The target is the small subunit of molybdopterin converting factor from Acinetobacter, and the sequence shown may be one domain of it.

Target sequence: MSEIRFEFYGRLASLADRPSIDLATTFPIRLQDALTHLAEQLPQIHDNLERCACAVGDQLVHRDLMIHEQMTIALLPPVTGG

Starting antibody Fv, each chain numbered sequentially from its first residue: VH: EVKLEESGGGLVQPGGSMKLSCVASGIDLSKEGVSWVRQSPEKGLEWVAEINDKVEEYATHYAASVKGRFTISRDDSKSSVYLQMNNLRPEDTGIYYCTTLHYPFIYFKYWGQGTSLTVSS VL: DIVLTQSPASLAVSLGQRATISCRASESASYKRFKFMNWFQQRPGQPPKLLIYAVSNLYSGVPARFSGSGSGTDFSLNIHPMEEDDTAMYFCQQMTFEGVTFGGGTKLEIK

Backbone model:
Amino acid sequence: MSEIRFEFYGRLASLADRPSIDLATTFPIRLQDALTHLAEQLPQIHDNLERCACAVGDQLVHRDLMIHEQMTIALLPPVTGG
Amino acid sequence: EVKLEESGGGLVQPGGSMKLSCVASGIDLSKEGVSWVRQSPEKGLEWVAEINDKVEEYATHYAASVKGRFTISRDDSKSSVYLQMNNLRPEDTGIYYCTTLHYPFIYFKYWGQGTSLTVSS
Amino acid sequence: DIVLTQSPASLAVSLGQRATISCRASESASYKRFKFMNWFQQRPGQPPKLLIYAVSNLYSGVPARFSGSGSGTDFSLNIHPMEEDDTAMYFCQQMTFEGVTFGGGTKLEIK
């Protein structure tokens, strides 16, 4: 009910050992604060979470985004080429 | 003020070697990825190589046209990145820029002035 | 490999008018559904300078007359109103897991 879904892209999925996670929270919440809570649950990816971009649908969003209801946030790590 | 300064370019014969340097000031380069991008009239802007920081495990990547011939490296204690270029070809001729990858997606945020490389007999 | 095709190759625009530069990607980008299209300005004798990142975000210090838009495989840079200082080369650039590519450039000048 009161949750945010985070989808892990690229190497974040393997580092997190999962494709996604649901974060239980109360609304409204700032995206940055939600990411802080996520990092507490998954400390092994803390530094990687600080380096990723965030998107809703196909649009990048700033971490100052206020989240008022359940939504899905894509977490996009830096592109490592090759 | 952020400043990137390339050096080490010049004239070299085909098959030769050259090492480019990039020194940064006004920025903590150890928290940036760094790329070399070259520019020529015939090919325009062409990404050459990248080296990432510690969080990204210092991963390196190369354009297919230079893989096996070029090696990118960094020395964060000297705020420097290097491009060792071996077995140079005329098509490697151009202006070589170092530029930063400001994580996560402000890529090529800062550029140096470039250093010129000419590979010619 | 994603090829970026810019059009037109050269454009002359009257002072105060709108300049529109197009960039088409040869395929939908990696990072799954996301495209990280950037735009650069290069004045003669100078390195490229970042204008727009992530399709539509104006880089700090860039005048508001510059804007970026697009989705899928089609992206554009708009300059309105055109000013004399805007005479330069303009490049699009994409980044994906398959690497980094630049468009071929568009020369923009005052008509």

Every structure and every outcome below comes from a prediction model, and nothing here has been confirmed by experiment.

What happens when heavy-chain CDR-H3 goes from Y to P at position 107, trading a large aromatic side chain for a small, rigid one?

Result: predicted affinity is essentially unchanged, so the starting antibody remains the reference. Heavy-chain Y107 hydrogen-bonds to the backbone of target V79, and P107 makes no steady contact with the target. Proline's side chain cannot form that bond, so its loss is probably affordable. Nearby, heavy-chain F105 and light-chain A54 pick up contact with target L60, while heavy-chain P104 lets go of R51, C52 and A53.

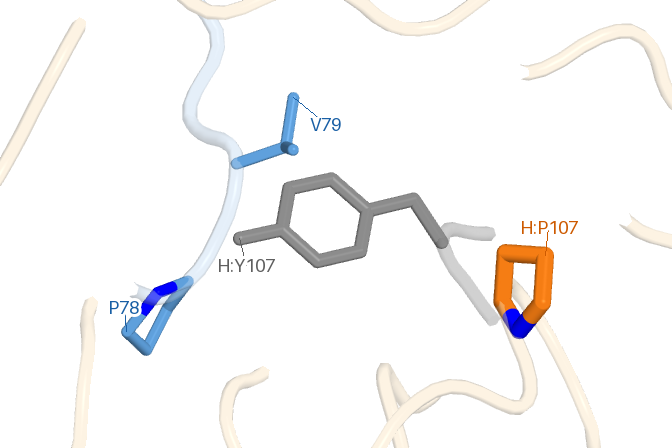
Close-up of heavy-chain Y to P at position 107, with the old side chain in gray, the new one in orange and target residues P78 and V79 in blue. Here and below, any dashes link polar atoms that lie close in one sampled model; only those that persist from model to model count as bonds in the text.

What if two charged residues become greasy ones: E to I at heavy-chain position 56, in CDR-H2, and R to L at light-chain position 33, in CDR-L1?

Result: this design is expected to be a weaker binder, and the reference stays. Heavy-chain E56 rests against target P78. Light-chain R33 does more, with a salt bridge to target E7 and hydrogen bonds to Y9 and the backbone of G57. The model does not place either new side chain reliably. Leucine has no charge to offer E7, which may account for part of the loss, but the two substitutions cannot be separated.

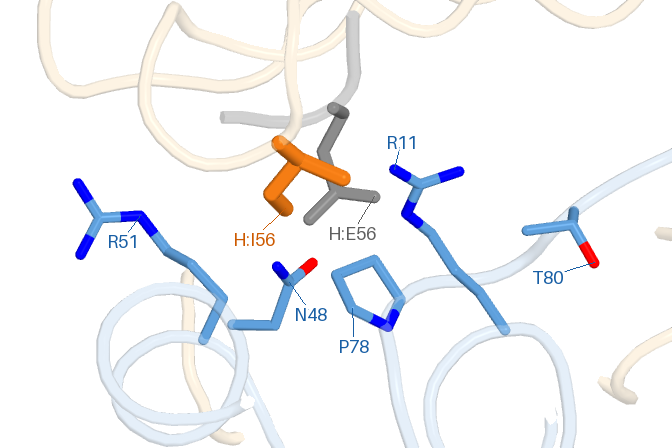
Close-up of heavy-chain E to I at position 56, with target residues R11, N48, R51, P78 and T80.

How does the antibody respond to three substitutions together: Y to I at heavy-chain position 107 (CDR-H3), R to L at light-chain position 33 (CDR-L1) and F to N at light-chain position 97 (CDR-L3)?

Result: the predicted effect is negative, and the reference is kept. The original residues supply a hydrogen bond to the V79 backbone (heavy-chain Y107), the polar network around target E7, Y9 and G57 (light-chain R33), and packing on V79 (light-chain F97). None of the replacements is positioned with confidence. Losing the arginine's charge beside E7 is again a plausible contributor, though asparagine is also a more polar partner for V79 than phenylalanine.

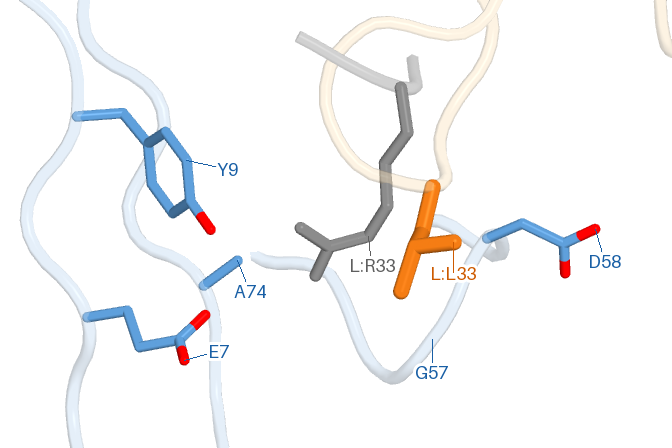
Close-up of light-chain R to L at position 33, with target residues E7, Y9, G57, D58 and A74.

What follows from trimming two tyrosines in CDR-H3, with Y to F at heavy-chain position 103 and Y to L at position 107?

Result: predicted affinity falls, and the reference does not change. Heavy-chain Y103 sits against target R51 and P78, while Y107 bonds to the V79 backbone. Both new side chains lack a hydroxyl, and the model is unsure where either one goes. Position 107 tolerates proline, which casts some suspicion on position 103, but leucine is not proline and the pair was tested only together.

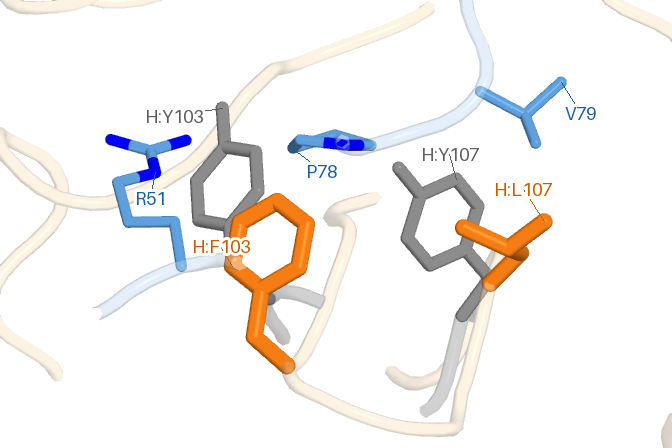
Close-up of heavy-chain Y to F at position 103 and Y to L at position 107, with target residues R51, P78 and V79.

What does a polar, flexible side chain do in CDR-H3, with P to Q at heavy-chain position 104?

Result: this design is expected to be a stronger binder and becomes the new reference, carrying Q104 forward. Heavy-chain P104 packs on target R51, C52 and A53. Q104 still packs on R51, reaches R63, and hydrogen-bonds to the backbone of E50. That bond is a likely source of the gain, since proline's side chain cannot make one. The Y107 bond to V79 disappears here too, without preventing the improvement.

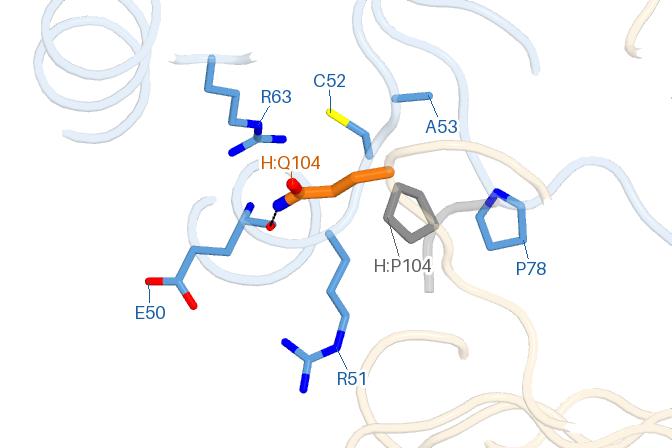
Close-up of heavy-chain P to Q at position 104, with target residues E50, R51, C52, A53, R63 and P78.

Does a slightly longer acid matter in CDR-H2, with D to E at heavy-chain position 53, when light-chain position 56 in CDR-L2 also goes from S to T?

Result: predicted affinity drops sharply, and the reference holds. The contacts explain this only in part. Heavy-chain E53 keeps the salt bridge that D53 makes with target R51, and adds packing there. Light-chain position 56 has no steady contact before or after. What goes missing is next door: heavy-chain Q104 loses its bond to the E50 backbone and its packing on R51. The longer acid may crowd that neighbor.

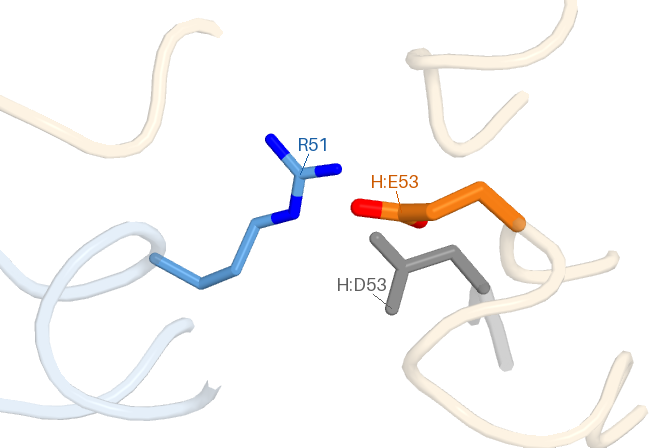
Close-up of heavy-chain D to E at position 53, with target residue R51.

What comes of two substitutions that remove a charge and add a greasy side chain: K to Q at heavy-chain position 31, in CDR-H1, and N to M at position 52, in CDR-H2?

Result: the model sees no real difference, so the reference stays. Heavy-chain K31 packs on target R51, and Q31 only grazes it. In the other direction, N52 has little contact with P78, whereas M52 packs on P78 and T80. A small loss and a small gain may offset each other, with neither position decisive.

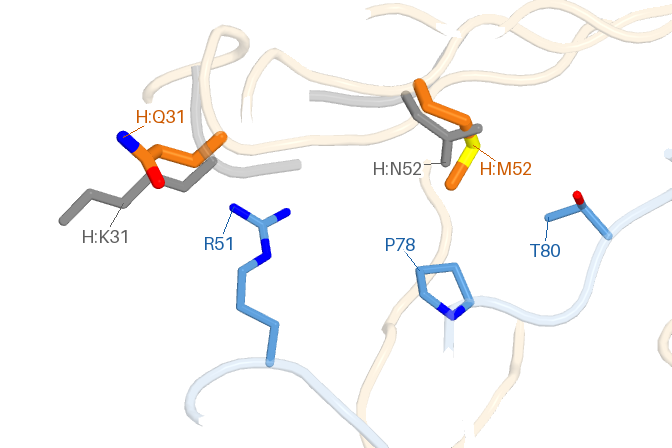
Close-up of heavy-chain N to M at position 52 and K to Q at position 31, with target residues R51, P78 and T80.

How do three changes of size combine: V to I at heavy-chain position 55 and E to D at position 56, both in CDR-H2, with R to G at light-chain position 33, in CDR-L1?

Result: a much weaker binder is expected, and the reference is retained. The heavy-chain replacements keep much of their role. I55 still packs on target D47 and R51, with its backbone bonded to R11, and D56 has salt bridges with R11 and R51 but gives up P78. On the light chain, G33 has no side chain to replace R33's links to E7, Y9 and G57. That is the most visible loss, though the design does not isolate it.

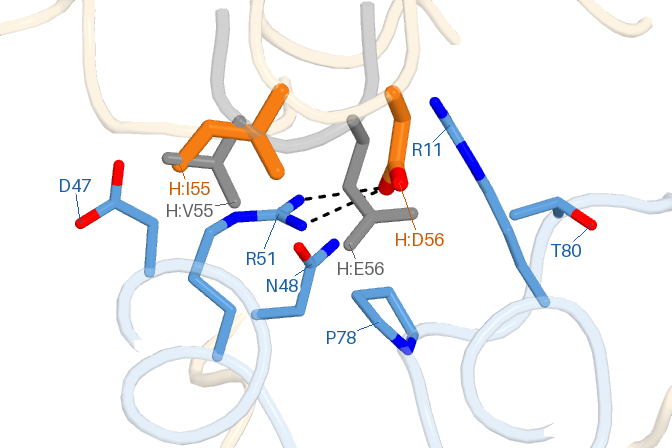
Close-up of heavy-chain V to I at position 55 and E to D at position 56, with target residues R11, D47, N48, R51, P78 and T80.

What if an acid in CDR-H2 is shortened by one carbon, with E to D at heavy-chain position 57?

Result: predicted affinity barely moves, and the reference is unchanged. Heavy-chain E57 forms a salt bridge with target R11 and packs against it. D57 keeps the salt bridge without the packing, and neighboring E56 gains a hydrogen bond to N48. Preserving the negative charge opposite an arginine is probably what makes this swap tolerable.

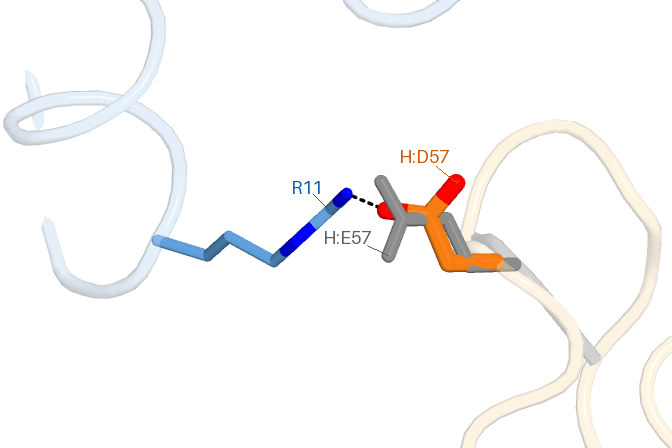
Close-up of heavy-chain E to D at position 57, with target residue R11.

What is the net effect of shrinking one side chain and enlarging another, with F to S at heavy-chain position 105, in CDR-H3, and A to W at light-chain position 54, in CDR-L2?

Result: predicted affinity rises, and this design becomes the reference with both S105 and W54. Heavy-chain F105 packs on target H62, while S105 has only marginal contact with A53 and L60. Light-chain A54 touches L60 alone, but W54 covers A55, Q59, L60 and L76. The tryptophan's broad aromatic surface is a reasonable explanation, although it was not tested without the serine.

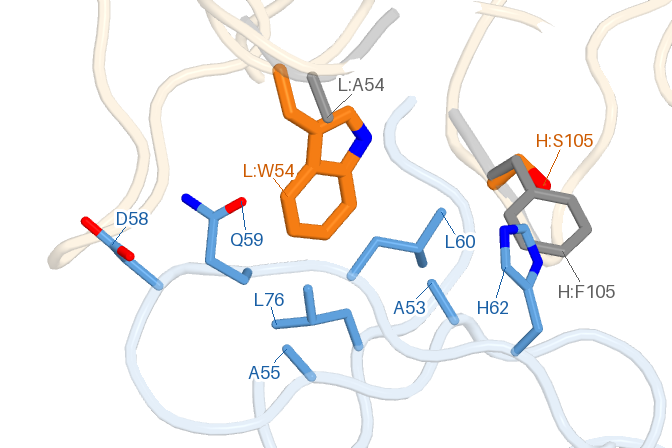
Close-up of light-chain A to W at position 54 and heavy-chain F to S at position 105, with target residues A53, A55, D58, Q59, L60, H62 and L76.

What do three fairly modest swaps add up to: V to L at heavy-chain position 55 (CDR-H2), K to Y at light-chain position 32 (CDR-L1) and T to S at light-chain position 96 (CDR-L3)?

Result: the design is predicted to bind less well, so the reference remains. The substituted positions hardly explain it. Heavy-chain L55 keeps all of V55's contacts, light-chain Y32 packs on target Y9 as K32 does, and position 96 is marginal either way. The losses lie nearby: light-chain Y31 gives up Y9 and the G10 backbone, and light-chain F97 gives up V79. Which substitution causes this is unclear.

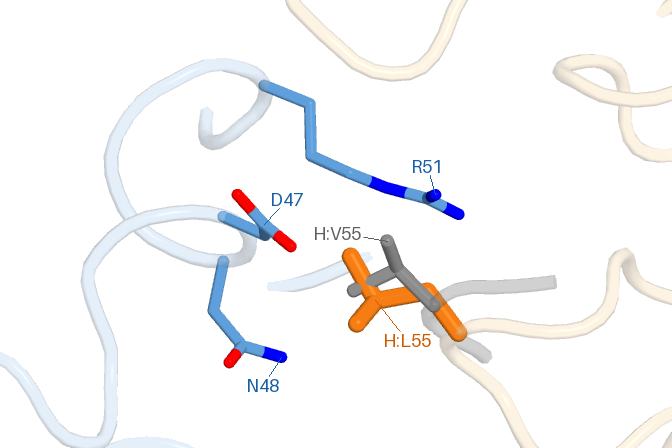
Close-up of heavy-chain V to L at position 55, with target residues D47, N48 and R51.

How does the interface take V to N at heavy-chain position 55 (CDR-H2), Q to K at heavy-chain position 104 (CDR-H3) and W to M at light-chain position 54 (CDR-L2), all at once?

Result: the predicted effect is strongly negative, and the reference stands. Heavy-chain N55 loses the backbone bond to target R11 and the packing on N48. K104 gives up the bond to the E50 backbone and puts a positive charge near R63, which is also positive. Light-chain M54 keeps only L60 of the tryptophan's four partners. Like charges repel, so K104 is a likely offender, but all three positions lose something.

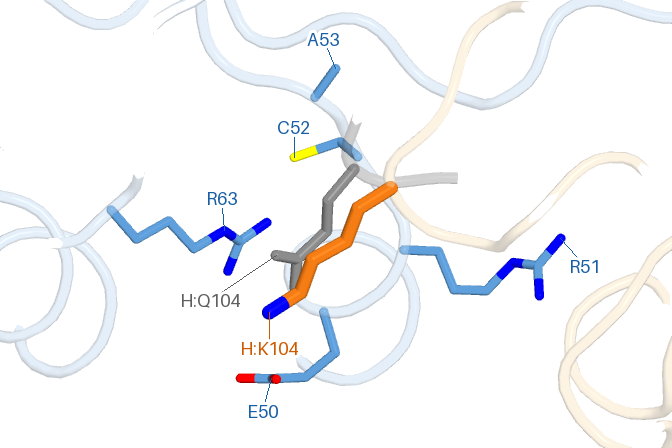
Close-up of heavy-chain Q to K at position 104, with target residues E50, R51, C52, A53 and R63.

What do three added aromatic rings do: S to F at heavy-chain position 105 (CDR-H3), K to Y at light-chain position 32 (CDR-L1) and N to F at light-chain position 57 (CDR-L2)?

Result: this is expected to be a stronger binder, and it becomes the reference with all three substitutions. Heavy-chain F105, the starting residue restored, packs on target H62. Light-chain Y32 now spans Y9, L76, P77 and V79 and bonds to the P77 backbone, far more than K32's contact with Y9. Light-chain F57 trades N57's bond to Q59 for packing on H62. Added aromatic surface probably helps, but the credit is shared.

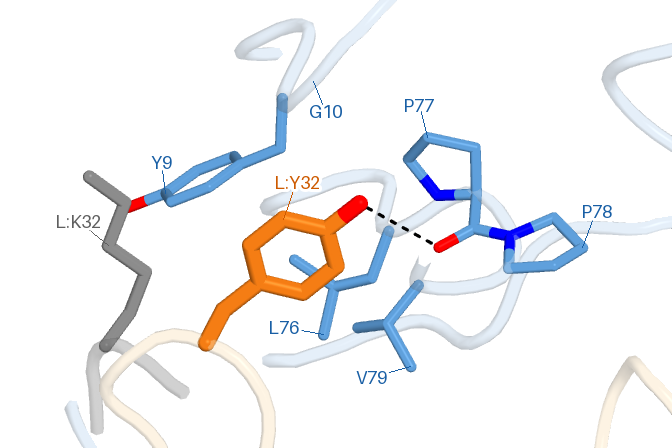
Close-up of light-chain K to Y at position 32, the old binder laid onto the new pose, with target residues Y9, G10, L76, P77, P78 and V79.

What happens when a CDR-H3 aromatic gives way to a small acid, with Y to D at heavy-chain position 103?

Result: predicted affinity falls steeply, and the reference is kept. Heavy-chain Y103 packs on target R51 and P78, and D103 has no steady contact with the target at all. Aspartate is small and charged, so it probably cannot replace the ring's surface, even with an arginine in the area. Since this is the only substitution, the loss belongs to it.

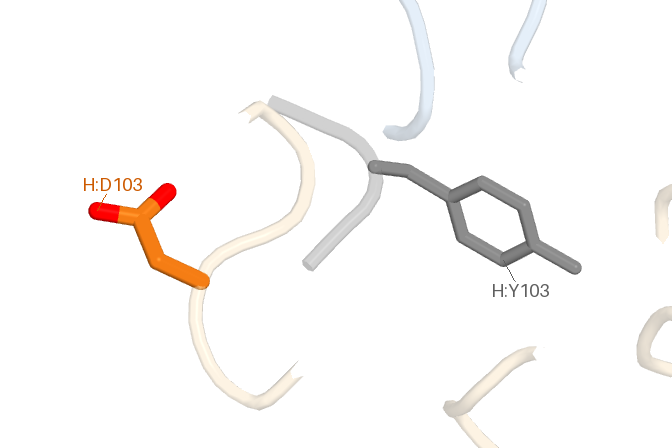
Close-up of heavy-chain Y to D at position 103, the old binder laid onto the new pose, with no target residue close enough to be drawn.

And if aromatic character is moved around, with E to Y at heavy-chain position 50 (CDR-H2), Y to L at light-chain position 32 (CDR-L1) and W to F at light-chain position 54 (CDR-L2)?

Result: the design is predicted to be a far weaker binder, leaving the reference in place. Heavy-chain position 50 makes only slight contact either way. Light-chain L32 merely grazes target L76, losing Y9, P77, V79 and the backbone bond. Light-chain F54 holds L60 but drops V61 and H62. Leucine has neither ring nor hydroxyl, so position 32 may carry much of the damage, though this remains a guess.

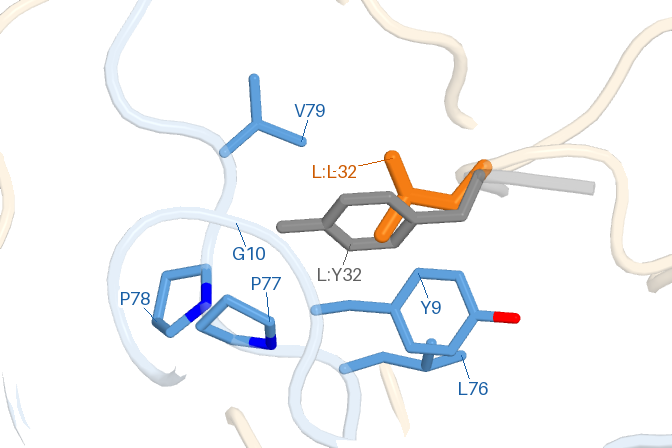
Close-up of light-chain Y to L at position 32, with target residues Y9, G10, L76, P77, P78 and V79.

What does a more polar ring do in CDR-L3, with M to H at light-chain position 95?

Result: predicted affinity falls, and the reference does not change. The site itself does not show why: light-chain H95 packs on target V79, which M95 only brushes. Elsewhere, heavy-chain I106 trades A53 and L60 for V79, and light-chain Y31 leaves L76. Those lost greasy contacts may matter more than the one gained.

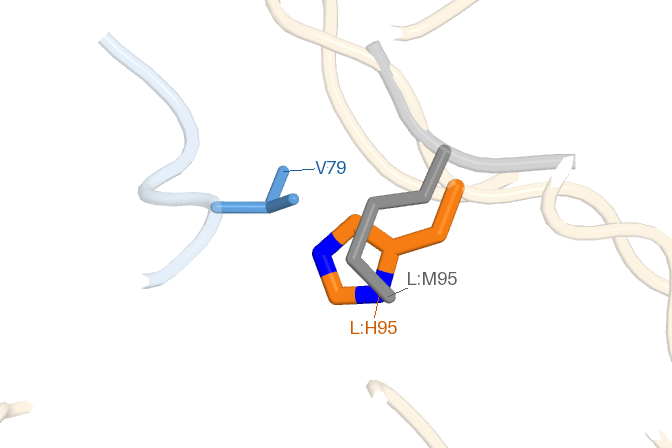
Close-up of light-chain M to H at position 95, with target residue V79.

How much do three small trims cost or give: Y to N at heavy-chain position 103 and I to V at position 106, both in CDR-H3, with Y to F at light-chain position 32, in CDR-L1?

Result: a large drop in predicted affinity, so the reference stays. Heavy-chain N103 still packs on target R51 and P78, but V106 only skims A53 where I106 packs on A53 and L60. Light-chain F32 keeps Y9, L76 and P77 while losing V79 and the bond to the P77 backbone. Phenylalanine lacks the hydroxyl that bond probably needs, but no single substitution can be blamed.

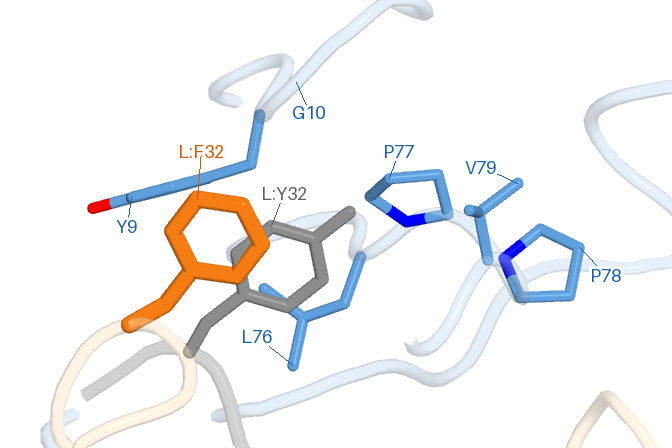
Close-up of light-chain Y to F at position 32, with target residues Y9, G10, L76, P77, P78 and V79.

The overall best is therefore the design that restores F105 and adds light-chain Y32 and F57. Relative to the start it carries heavy-chain Q104 and light-chain Y32, W54 and F57, and it is predicted to bind far more strongly.

Final sequence: VH: EVKLEESGGGLVQPGGSMKLSCVASGIDLSKEGVSWVRQSPEKGLEWVAEINDKVEEYATHYAASVKGRFTISRDDSKSSVYLQMNNLRPEDTGIYYCTTLHYQFIYFKYWGQGTSLTVSS VL: DIVLTQSPASLAVSLGQRATISCRASESASYYRFKFMNWFQQRPGQPPKLLIYWVSFLYSGVPARFSGSGSGTDFSLNIHPMEEDDTAMYFCQQMTFEGVTFGGGTKLEIK

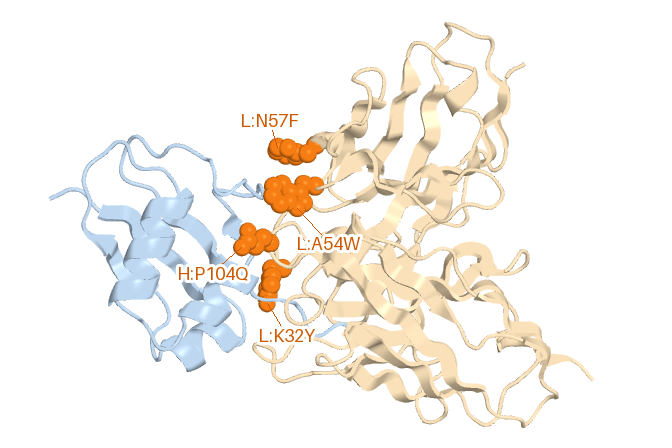
The whole final complex, with the target in pale blue, the binder in pale orange and the side chains that differ from the start as orange spheres.

What, then, does this target want from a binder? The predictions favor acids in CDR-H2 facing target R11 and R51. Heavy-chain position 57 accepts either acid, whereas D53 is best left alone, since the longer acid came with a large loss. In CDR-H3, they favor tyrosine at position 103, against R51 and P78. Aspartate alone is costly there, and phenylalanine and asparagine appear only in losing combinations. Position 104 favors a neutral polar side chain that can bond to the E50 backbone, and a positive charge near R63 looks unwise. Position 107 is more forgiving, at least of proline.

On the light chain, arginine at position 33 suits the polar site around Y9 and G57. Every design that removes it is predicted to be weaker, though never in isolation. Large aromatics at positions 32, 54 and 57 fit the surface formed by Y9, L60, H62, L76, P77 and V79. That support is also indirect: all three arrived in combinations, and tyrosine at position 32 appears in one losing design as well as a winning one. Methionine at position 95 is preferred to histidine, for reasons the contacts leave open. Overall, the predictions advise keeping the acids by the arginines and the broad rings on the greasy surface, and avoiding small or mischarged replacements at either.